Designing a nanobody against the acetylase RimI

A tyrosine sits on one strand of RimI, just past a loop carrying a threonine, an aspartate and a histidine. It belongs to a broad site, built from strands, loops and helices, on this ribosomal protein S18 acetylase from Alicyclobacillus. The binder was a nanobody of 122 residues, mutated one or two positions at a time. All structures and binding changes described here were computed by a model, not measured.

The target sequence: MTLTFRLATPSEAELIHAITQDAWEEYRHVAGSSSAFDETPEQIEKALTNGTFMAVLGLLDGETPVLSVRFTLTDHLYFSRLGVRSAHQGRGYARMALAWMEDFAQKRGVREIHCTVRASVPRNVYLYESMGYRKIDEQTVVKSPDVQLIVWTMAKSI

The starting nanobody: QVQLQESGGGLVQAGGSLRLSCAASGRTFNIIRMGWFRQAPGKEREFVAAVYRNSGRTYNADSVKGRFTISRDNAKNTVSLQMNSLKPEDTAVYYCAALALEDGDVTPPFYWGQGTQVTVSS

A model of the two together, with the target as the first chain:
């Protein structure tokens, strides 16, 4: 099986939504949960149409969408919501997507890639560090009076 | 939602200086980065400078390095751009931009001001 990547179109918003919901299911009952559960396909379609963000799909054998990631491209490539469907996790697909986005950014003259990560999710921090990302900023996000998340901004020069 | 209001634009002679300011309002506690982009007539919008809110880490486009200095006042939710040694090539509409974090796992939308004109006469 071969994983390939391409930019998503607005008409693929349902696919992106389905991948995100599947990949985020582990967060549904964690304190603070995620705004991903409030997102609709219509919101994704509008954002892709209006250029609020772009998205990448990862496709097995050119047909089966198993991964998506959202990004913006300004002075940096800024990505978020890198998700792999649960049945396909643990196979290095996220690492392959990161490599693809680095190449995509480089070809467009972008010098850095930035992302955000919850400090409380060490596997994601480890993934980004292993790819050469370093913490450059930190912010506390207050979800409710009793729930706070520490969010790191991580960056890699390319 | 974040709203941005620029001020400080105007007409200046080459070699002169201007200071732009941008005030953020609304859900400003979610802002992680503020900065400036510019757009000359018939050109694509280009990056000028930015600063991360908490670390103070700054970025400058090569074309303005050594001439422009970005600074922040987190208490007032403002960012300023000191522009020295201005050249006619710096003539553009300057837009304030903010990167805001909604949930820690969502692509932050860029918010944009309406722009302020900077004109550098030779």
């Amino acid at each position: 099986m071969t994983l390939t990547f391409r930019l998503a179109t607005p008409s693929e918003a349902e696919l992106i939504h389905a991948i995100t919901q599947d990949a985020w299911e582990e967060y549904r009952h964690v304190a603070g949960s995620s705004s991903a559960f409030d997102e609709t396909p219509e919101q994704i379609e509008k954002a892709l149409t209006n250029g609020t963000f772009m998205a990448v799909l990862g496709l097995l054998d050119g047909e089966t969408p198993v991964l998506s990631v959202r990004f913006t491209l300004t002075d940096h490539l800024y990505f978020s919501r890198l998700g792999v469907r649960s049945a396909h996790q643990g196979r290095g697909y996220a690492r392959m997507a990161l490599a693809w986005m680095e190449d995509f950014a480089q070809k467009r003259g972008v010098r850095e890639i930035h992302c955000t990560v919850r400090a409380s999710v060490p596997r994601n921090v480890y993934l980004y560090e292993s790819m050469g990302y370093r913490k450059i900023d930190e912010q506390t996000v207050v979800k409710s009076p009793d729930v706070q998340l520490i969010v790191w901004t991580m960056a890699k020069s390319i | 939602q974040v709203q941005l209001q620029e001020s400080g634009g105007g007409l200046v002679q080459a070699g002169g200086s201007l200071r732009l300011s941008c005030a953020a309002s609304g859900r400003t506690f979610n802002i992680i980065r503020m900065g400036w982009f510019r757009q000359a007539p018939g050109k694509e919008r280009e990056f000028v400078a930015a600063v991360y809110r908490n670390s103070g880490r700054t970025y400058n486009a090569d074309s303005v390095k050594g001439r422009f200095t970005i600074s922040r006042d987190n208490a007032k939710n403002t960012v300023s751009l000191q522009m020295n040694s201005l050249k006619p090539e710096d003539t553009a509409v300057y837009y304030c931009a903010a990167l805001a974090l909604e949930d820690g796992d969502v692509t932050p939308p860029f918010y944009w001001g309406q722009g302020t004109q900077v004109t550098v006469s030779s």

Residues are numbered sequentially along each chain, without an antibody numbering scheme. In the starting model, the nanobody's CDR3 loop lay against that tyrosine, the target's Y78, and reached its R81 and R118. CDR2 met the target's H114 and the strand around I136, while CDR1 touched its Q139 and D75.

The first mutant combined I32K in CDR1 with Y59S in CDR2. The binder's I32 had rested on the target's Q139, while Y59 had lain against H76, E112 and H114 and hydrogen bonded to E112. Predicted binding was weaker. The lysine settled on the target's T116 and T153, and the serine hydrogen bonded to D75, but neighboring CDR2 residues lost contacts. Serine cannot cover the surface a tyrosine ring does, which may have mattered, though either mutation could have been responsible.

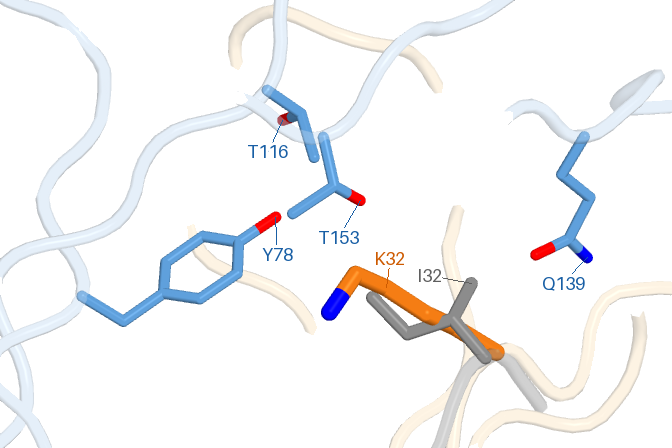
I32K near the target's Y78, T116, Q139 and T153, with the old side chain in gray, the new one in orange and target residues in blue. In every panel, a dashed line is a polar contact in that particular model; the text follows the consensus of the predictions, so the two can differ.

Next came T107D in CDR3, where the threonine had packed against the target's F53 and hydrogen bonded to S80. This was predicted to diminish binding sharply. The model could not place the nanobody with confidence, leaving no contacts to interpret. A plausible reason is the cost of pulling a charged group out of water to sit beside an aromatic ring.

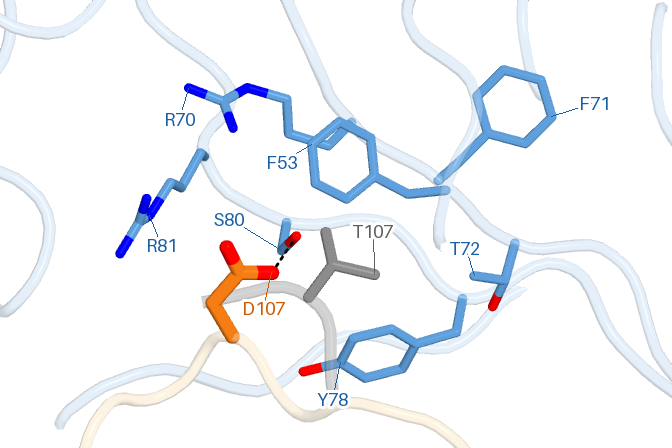
T107D with the target's F53, R70, S80 and nearby residues.

T107S replaced the same threonine, the partner of the target's F53 and S80, with a serine. Predicted binding was weaker than for the starting design. The serine only grazed the target's S80 and R81. Since it kept the hydroxyl and lacked only a methyl group, that bit of nonpolar bulk probably helped seat the residue.

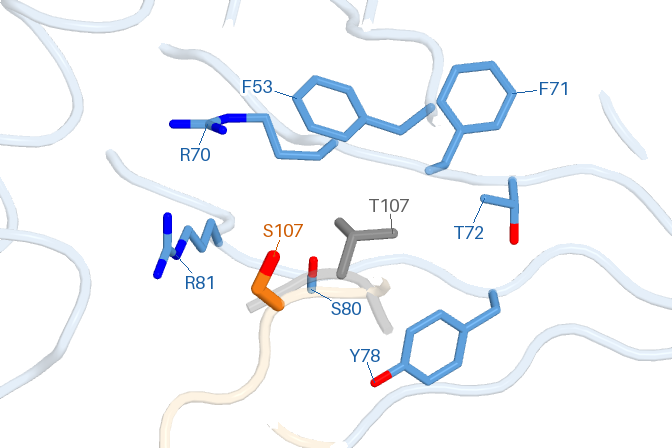
T107S with the target's F53, S80, R81 and their neighbors.

I31V shortened a CDR1 isoleucine that had only brushed the target's Q139. Predicted binding was essentially unchanged. The valine made the same faint contact, suggesting that this side chain contributed little.

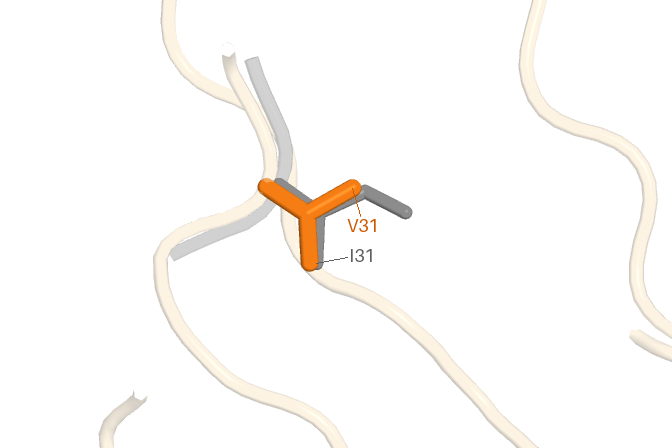
I31V, with no target residue close enough to be drawn.

P108V and F110E were then made together in CDR3. The proline had sat against the target's Y78 and the phenylalanine against T74. The pair was predicted to diminish binding greatly. Neither new residue kept a stable contact with the target. Proline restrains a loop and phenylalanine offers a broad nonpolar face, so the loss of shape, packing or both could explain the result.

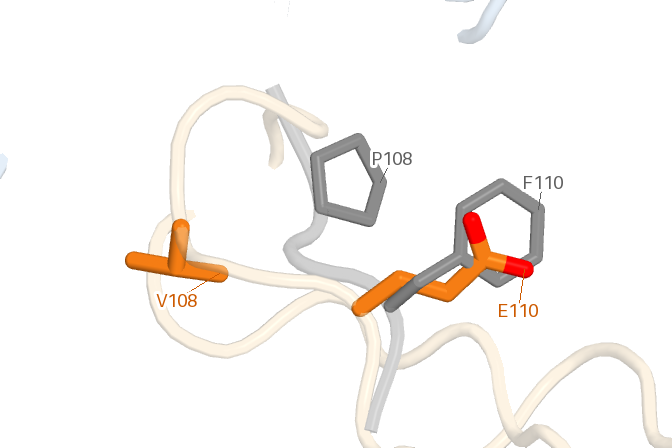
P108V and F110E, with the old binder laid onto the new pose and no target residue close enough to be drawn.

Another mutant paired N30G in CDR1 with Y52S in CDR2. N30 had scarcely reached the target's Q139, whereas Y52 had hydrogen bonded to H114 and packed against H114, I136, D137 and T153. Predicted binding was far weaker, and no reliable pose emerged. The tyrosine's extensive contacts made its loss the likelier cause, although glycine could also have loosened CDR1.

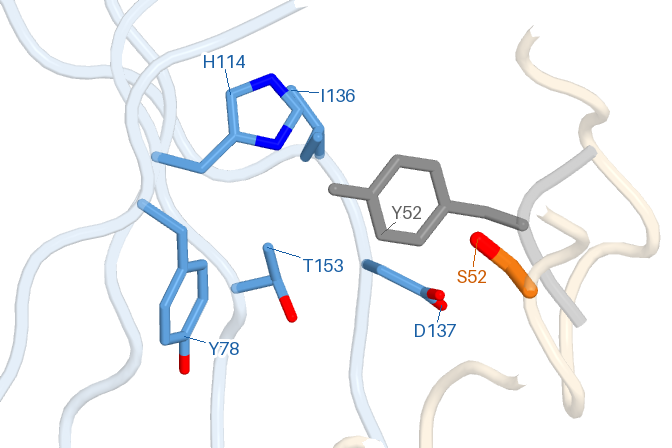
Y52S with the target's Y78, H114, I136, D137 and T153.

T107F and F110S added an aromatic ring to one part of CDR3 and removed one from another. T107 had touched the target's F53 and S80, and F110 its T74. Together they were predicted to diminish binding severely. The new phenylalanine spread across the target's F53, R70, F71, T72 and S80, while the serine had no lasting contact. More contacts did not mean a better fit. The ring may have been too large, or the loss at T74 may have outweighed any gain.

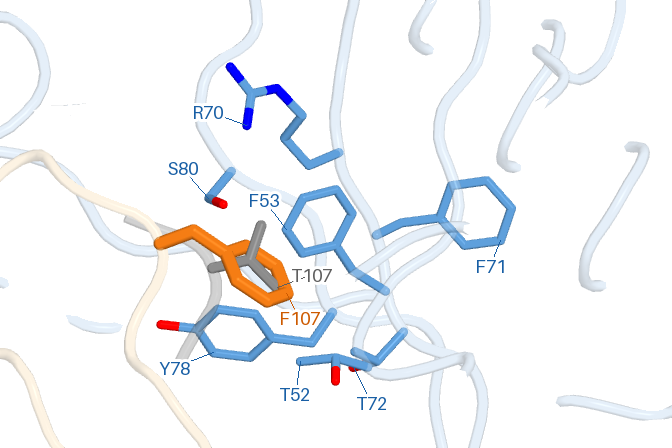
T107F with the target's F53, R70, F71, T72, S80 and nearby residues.

L101F enlarged a CDR3 leucine that had nestled against the target's T116, V141 and V151. The result was weaker predicted binding. The phenylalanine touched the same residues, so the contacts did not explain the drop. Perhaps a flat, rigid ring fitted these branched side chains less well.

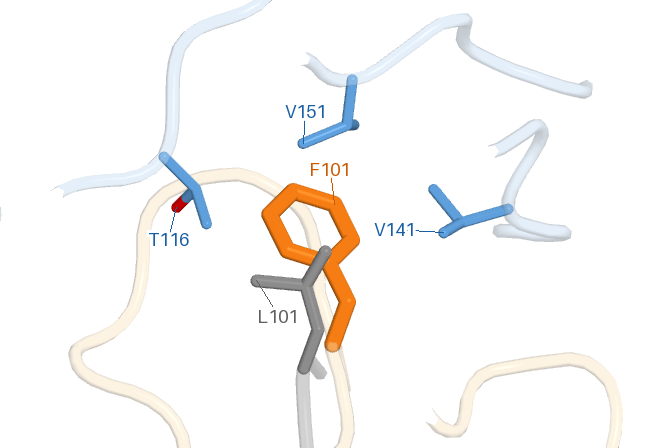
L101F with the target's T116, V141 and V151.

Y52D changed only the CDR2 tyrosine that had lain across the target's H114, I136, D137 and T153. Predicted binding was much weaker, with no trustworthy pose. Aspartate removed the ring and would have brought a negative charge near the target's D137. Since the earlier serine mutant also fared badly, the missing tyrosine was the simplest shared explanation.

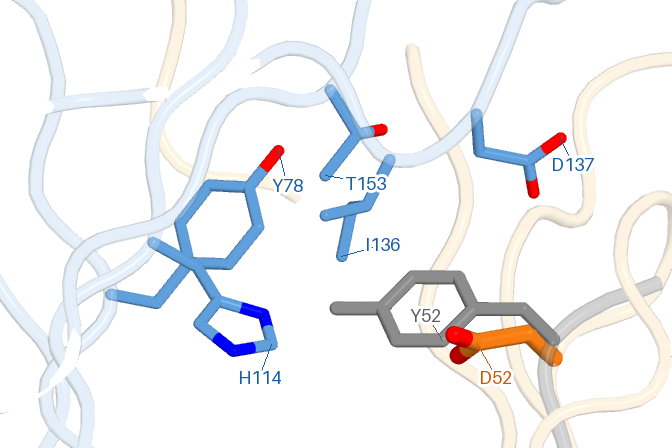
Y52D with the target's Y78, H114, I136, D137 and T153.

V106T and T107P altered adjacent CDR3 residues. The valine had lightly touched the target's S80 and R81, and the threonine had engaged F53 and S80. Predicted binding stayed about level, and the starting nanobody remained the best design so far. T106 packed against the target's R81, and P107 against R70 and S80. Proline has no hydroxyl, so compact nonpolar bulk may have mattered more at 107 than the hydrogen bond, unless V106T masked a loss.

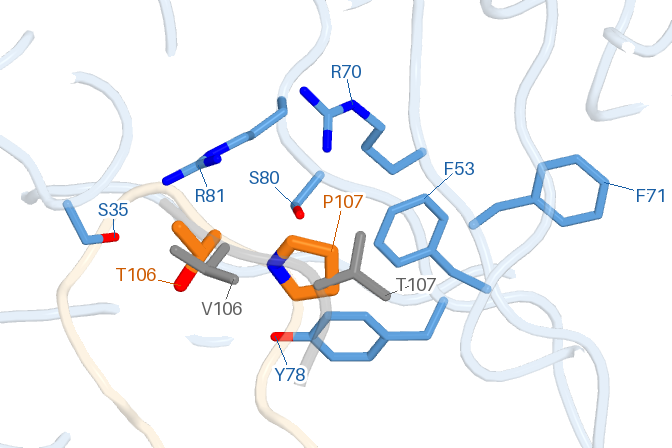
V106T and T107P with the target's F53, R70, S80, R81 and their neighbors.

N30T in CDR1 was combined with R57W in CDR2. The asparagine had made only glancing contact with the target's Q139, and the arginine had leaned on I136. This mutant had far weaker predicted binding. Both replacements kept those partners, but the binder's F37 left the target's T74, and its Y59 lost the hydrogen bond to E112. The bulky tryptophan may have shifted the pose, though these changes did not clearly account for so large a drop.

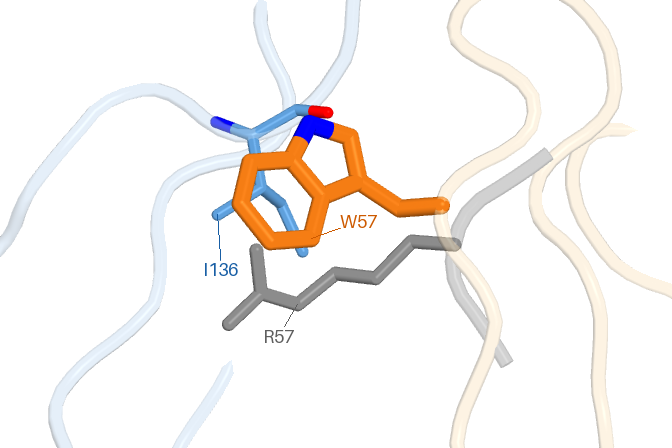
R57W beside the target's I136.

G104Y put a side chain on a CDR3 glycine that had just skimmed the target's V151. The mutation was predicted to boost binding, and this became the best design so far. The tyrosine packed against the target's S34, R118, L149 and V151, and its backbone hydrogen bonded to T116. The binder's neighboring D105 also gained packing against the target's W24 and R81. The ring apparently filled unused space, suiting its mix of polar and nonpolar neighbors. The same F37 and Y59 contacts were lost as in the previous mutant, so neither seemed essential.

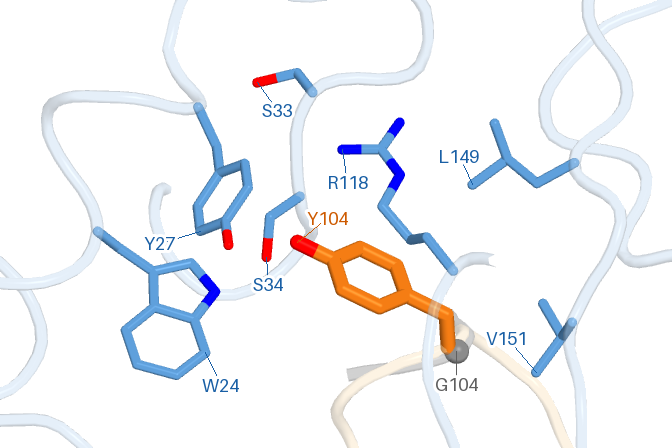
G104Y with the target's W24, S34, R118, L149, V151 and nearby residues.

With Y104 carried forward, F110Y added a hydroxyl to the CDR3 ring resting on the target's T74. It made no appreciable difference to predicted binding and was not kept. The tyrosine preserved the packing and added a hydrogen bond to T74, which may simply have replaced one to water.

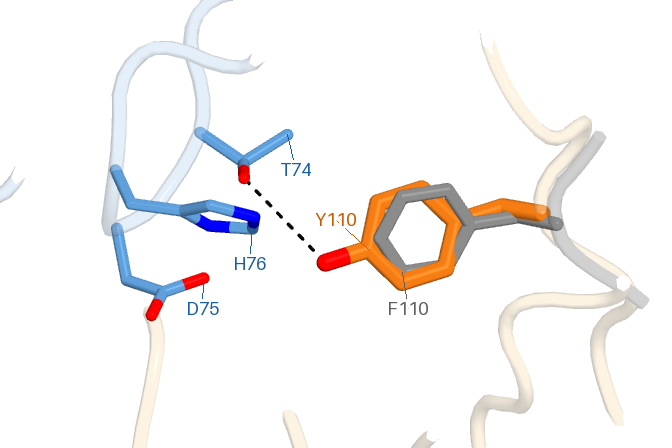
F110Y with the target's T74, D75 and H76.

V106D and T107D placed a pair of aspartates in CDR3. In the best design so far, V106 had brushed the target's S35, Y78, S80 and R81, while T107 had packed against F53 and T72 and hydrogen bonded to S80. Predicted binding was dramatically weaker. D106 hydrogen bonded to the target's S35 and formed a salt bridge with R81, which the binder's D105 gave up. D107 paired with the target's R70 but lay against F53 and near the negatively charged E39. Given its earlier result alone, T107D was the stronger suspect.

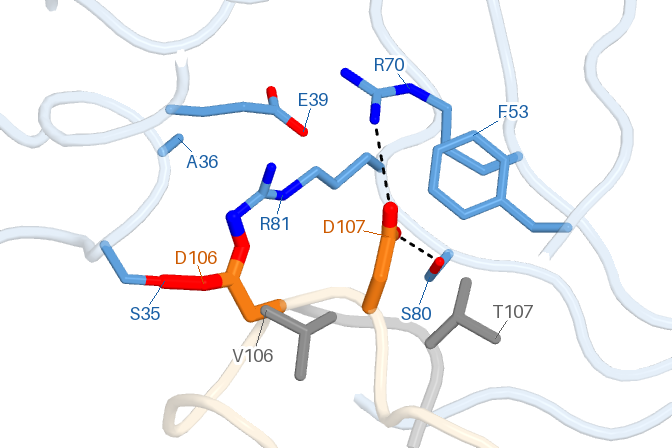
V106D and T107D with the target's S35, E39, F53, R70, R81 and their neighbors.

R33K in CDR1 and Y59I in CDR2 came next. The arginine had formed a salt bridge with the target's D75, and the tyrosine had covered E112 and H114. These mutations were predicted to diminish binding substantially. The lysine kept the salt bridge and hydrogen bonded to the target's Y78, but the isoleucine hardly reached H76, and the binder's Y52 lost packing against H114 and T153. Y52 had also slipped in the Y59S mutant, hinting that the two tyrosines supported each other, though neither mutant isolated position 59.

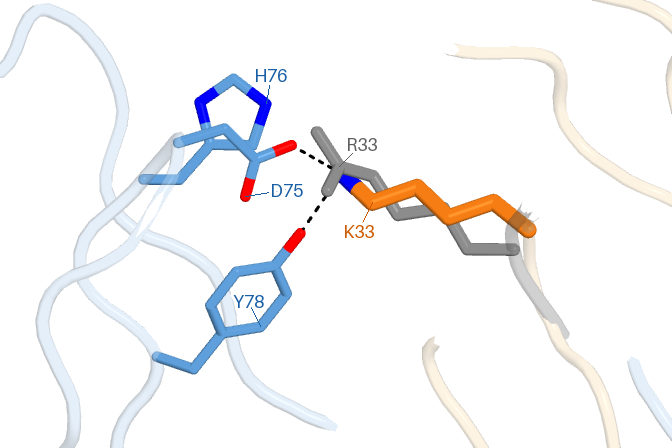
R33K with the target's D75, H76 and Y78.

L99M and V106D were made together in CDR3 of the Y104 design. There, L99 had only grazed the target's H76, and V106 had sat loosely by S35, Y78, S80 and R81. Predicted binding was stronger, and both mutations were kept. The methionine packed against the target's H76 and Y78, plausibly through its longer, flexible reach. D106 hydrogen bonded to the target's S35 and formed a salt bridge with R81, and this time the binder's D105 kept its own. Either mutation could have supplied the gain, but the result strengthened the case against D107 in the double aspartate mutant.

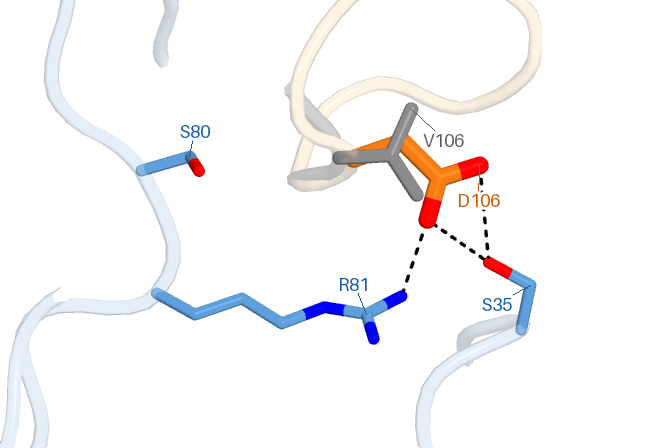
V106D with the target's S35, S80 and R81.

That mutant was the best overall. Carrying L99M, G104Y and V106D, it had a confidently modelled interface and far stronger predicted binding than the starting nanobody.

The final sequence: QVQLQESGGGLVQAGGSLRLSCAASGRTFNIIRMGWFRQAPGKEREFVAAVYRNSGRTYNADSVKGRFTISRDNAKNTVSLQMNSLKPEDTAVYYCAAMALEDYDDTPPFYWGQGTQVTVSS

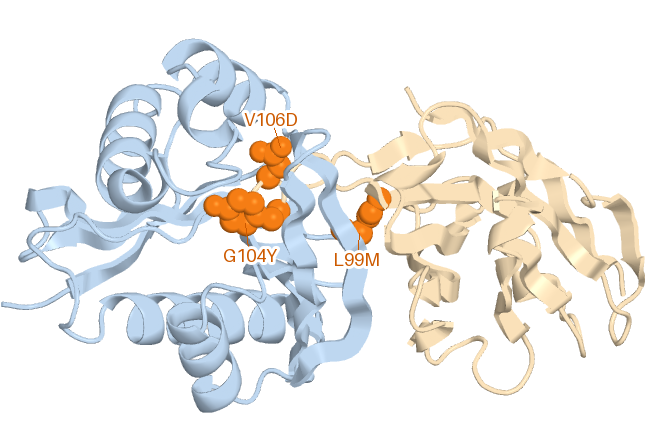
The final complex, with the target in pale blue, the binder in pale orange and side chains that differ from the start as orange spheres.

For this target, the predictions favored tyrosines at binder positions 52 and 104, the first across the target's H114 and I136, the second against its R118, L149 and V151. They favored a compact, uncharged residue with some nonpolar bulk at 107, such as threonine, and leucine over phenylalanine at 101. The best design also set aspartates at 105 and 106 against the target's R81, arginine at 33 against its D75, and methionine at 99 against its H76 and Y78. Evidence from paired mutations supported keeping the binder's Y59, P108 and an aromatic ring at 110.

The predictions argued against stripping the ring from 52 and against serine or aspartate at 107. Placement of charge appeared especially important: an aspartate was welcome beside the target's R81, but costly one binder position along, beside its F53 and E39.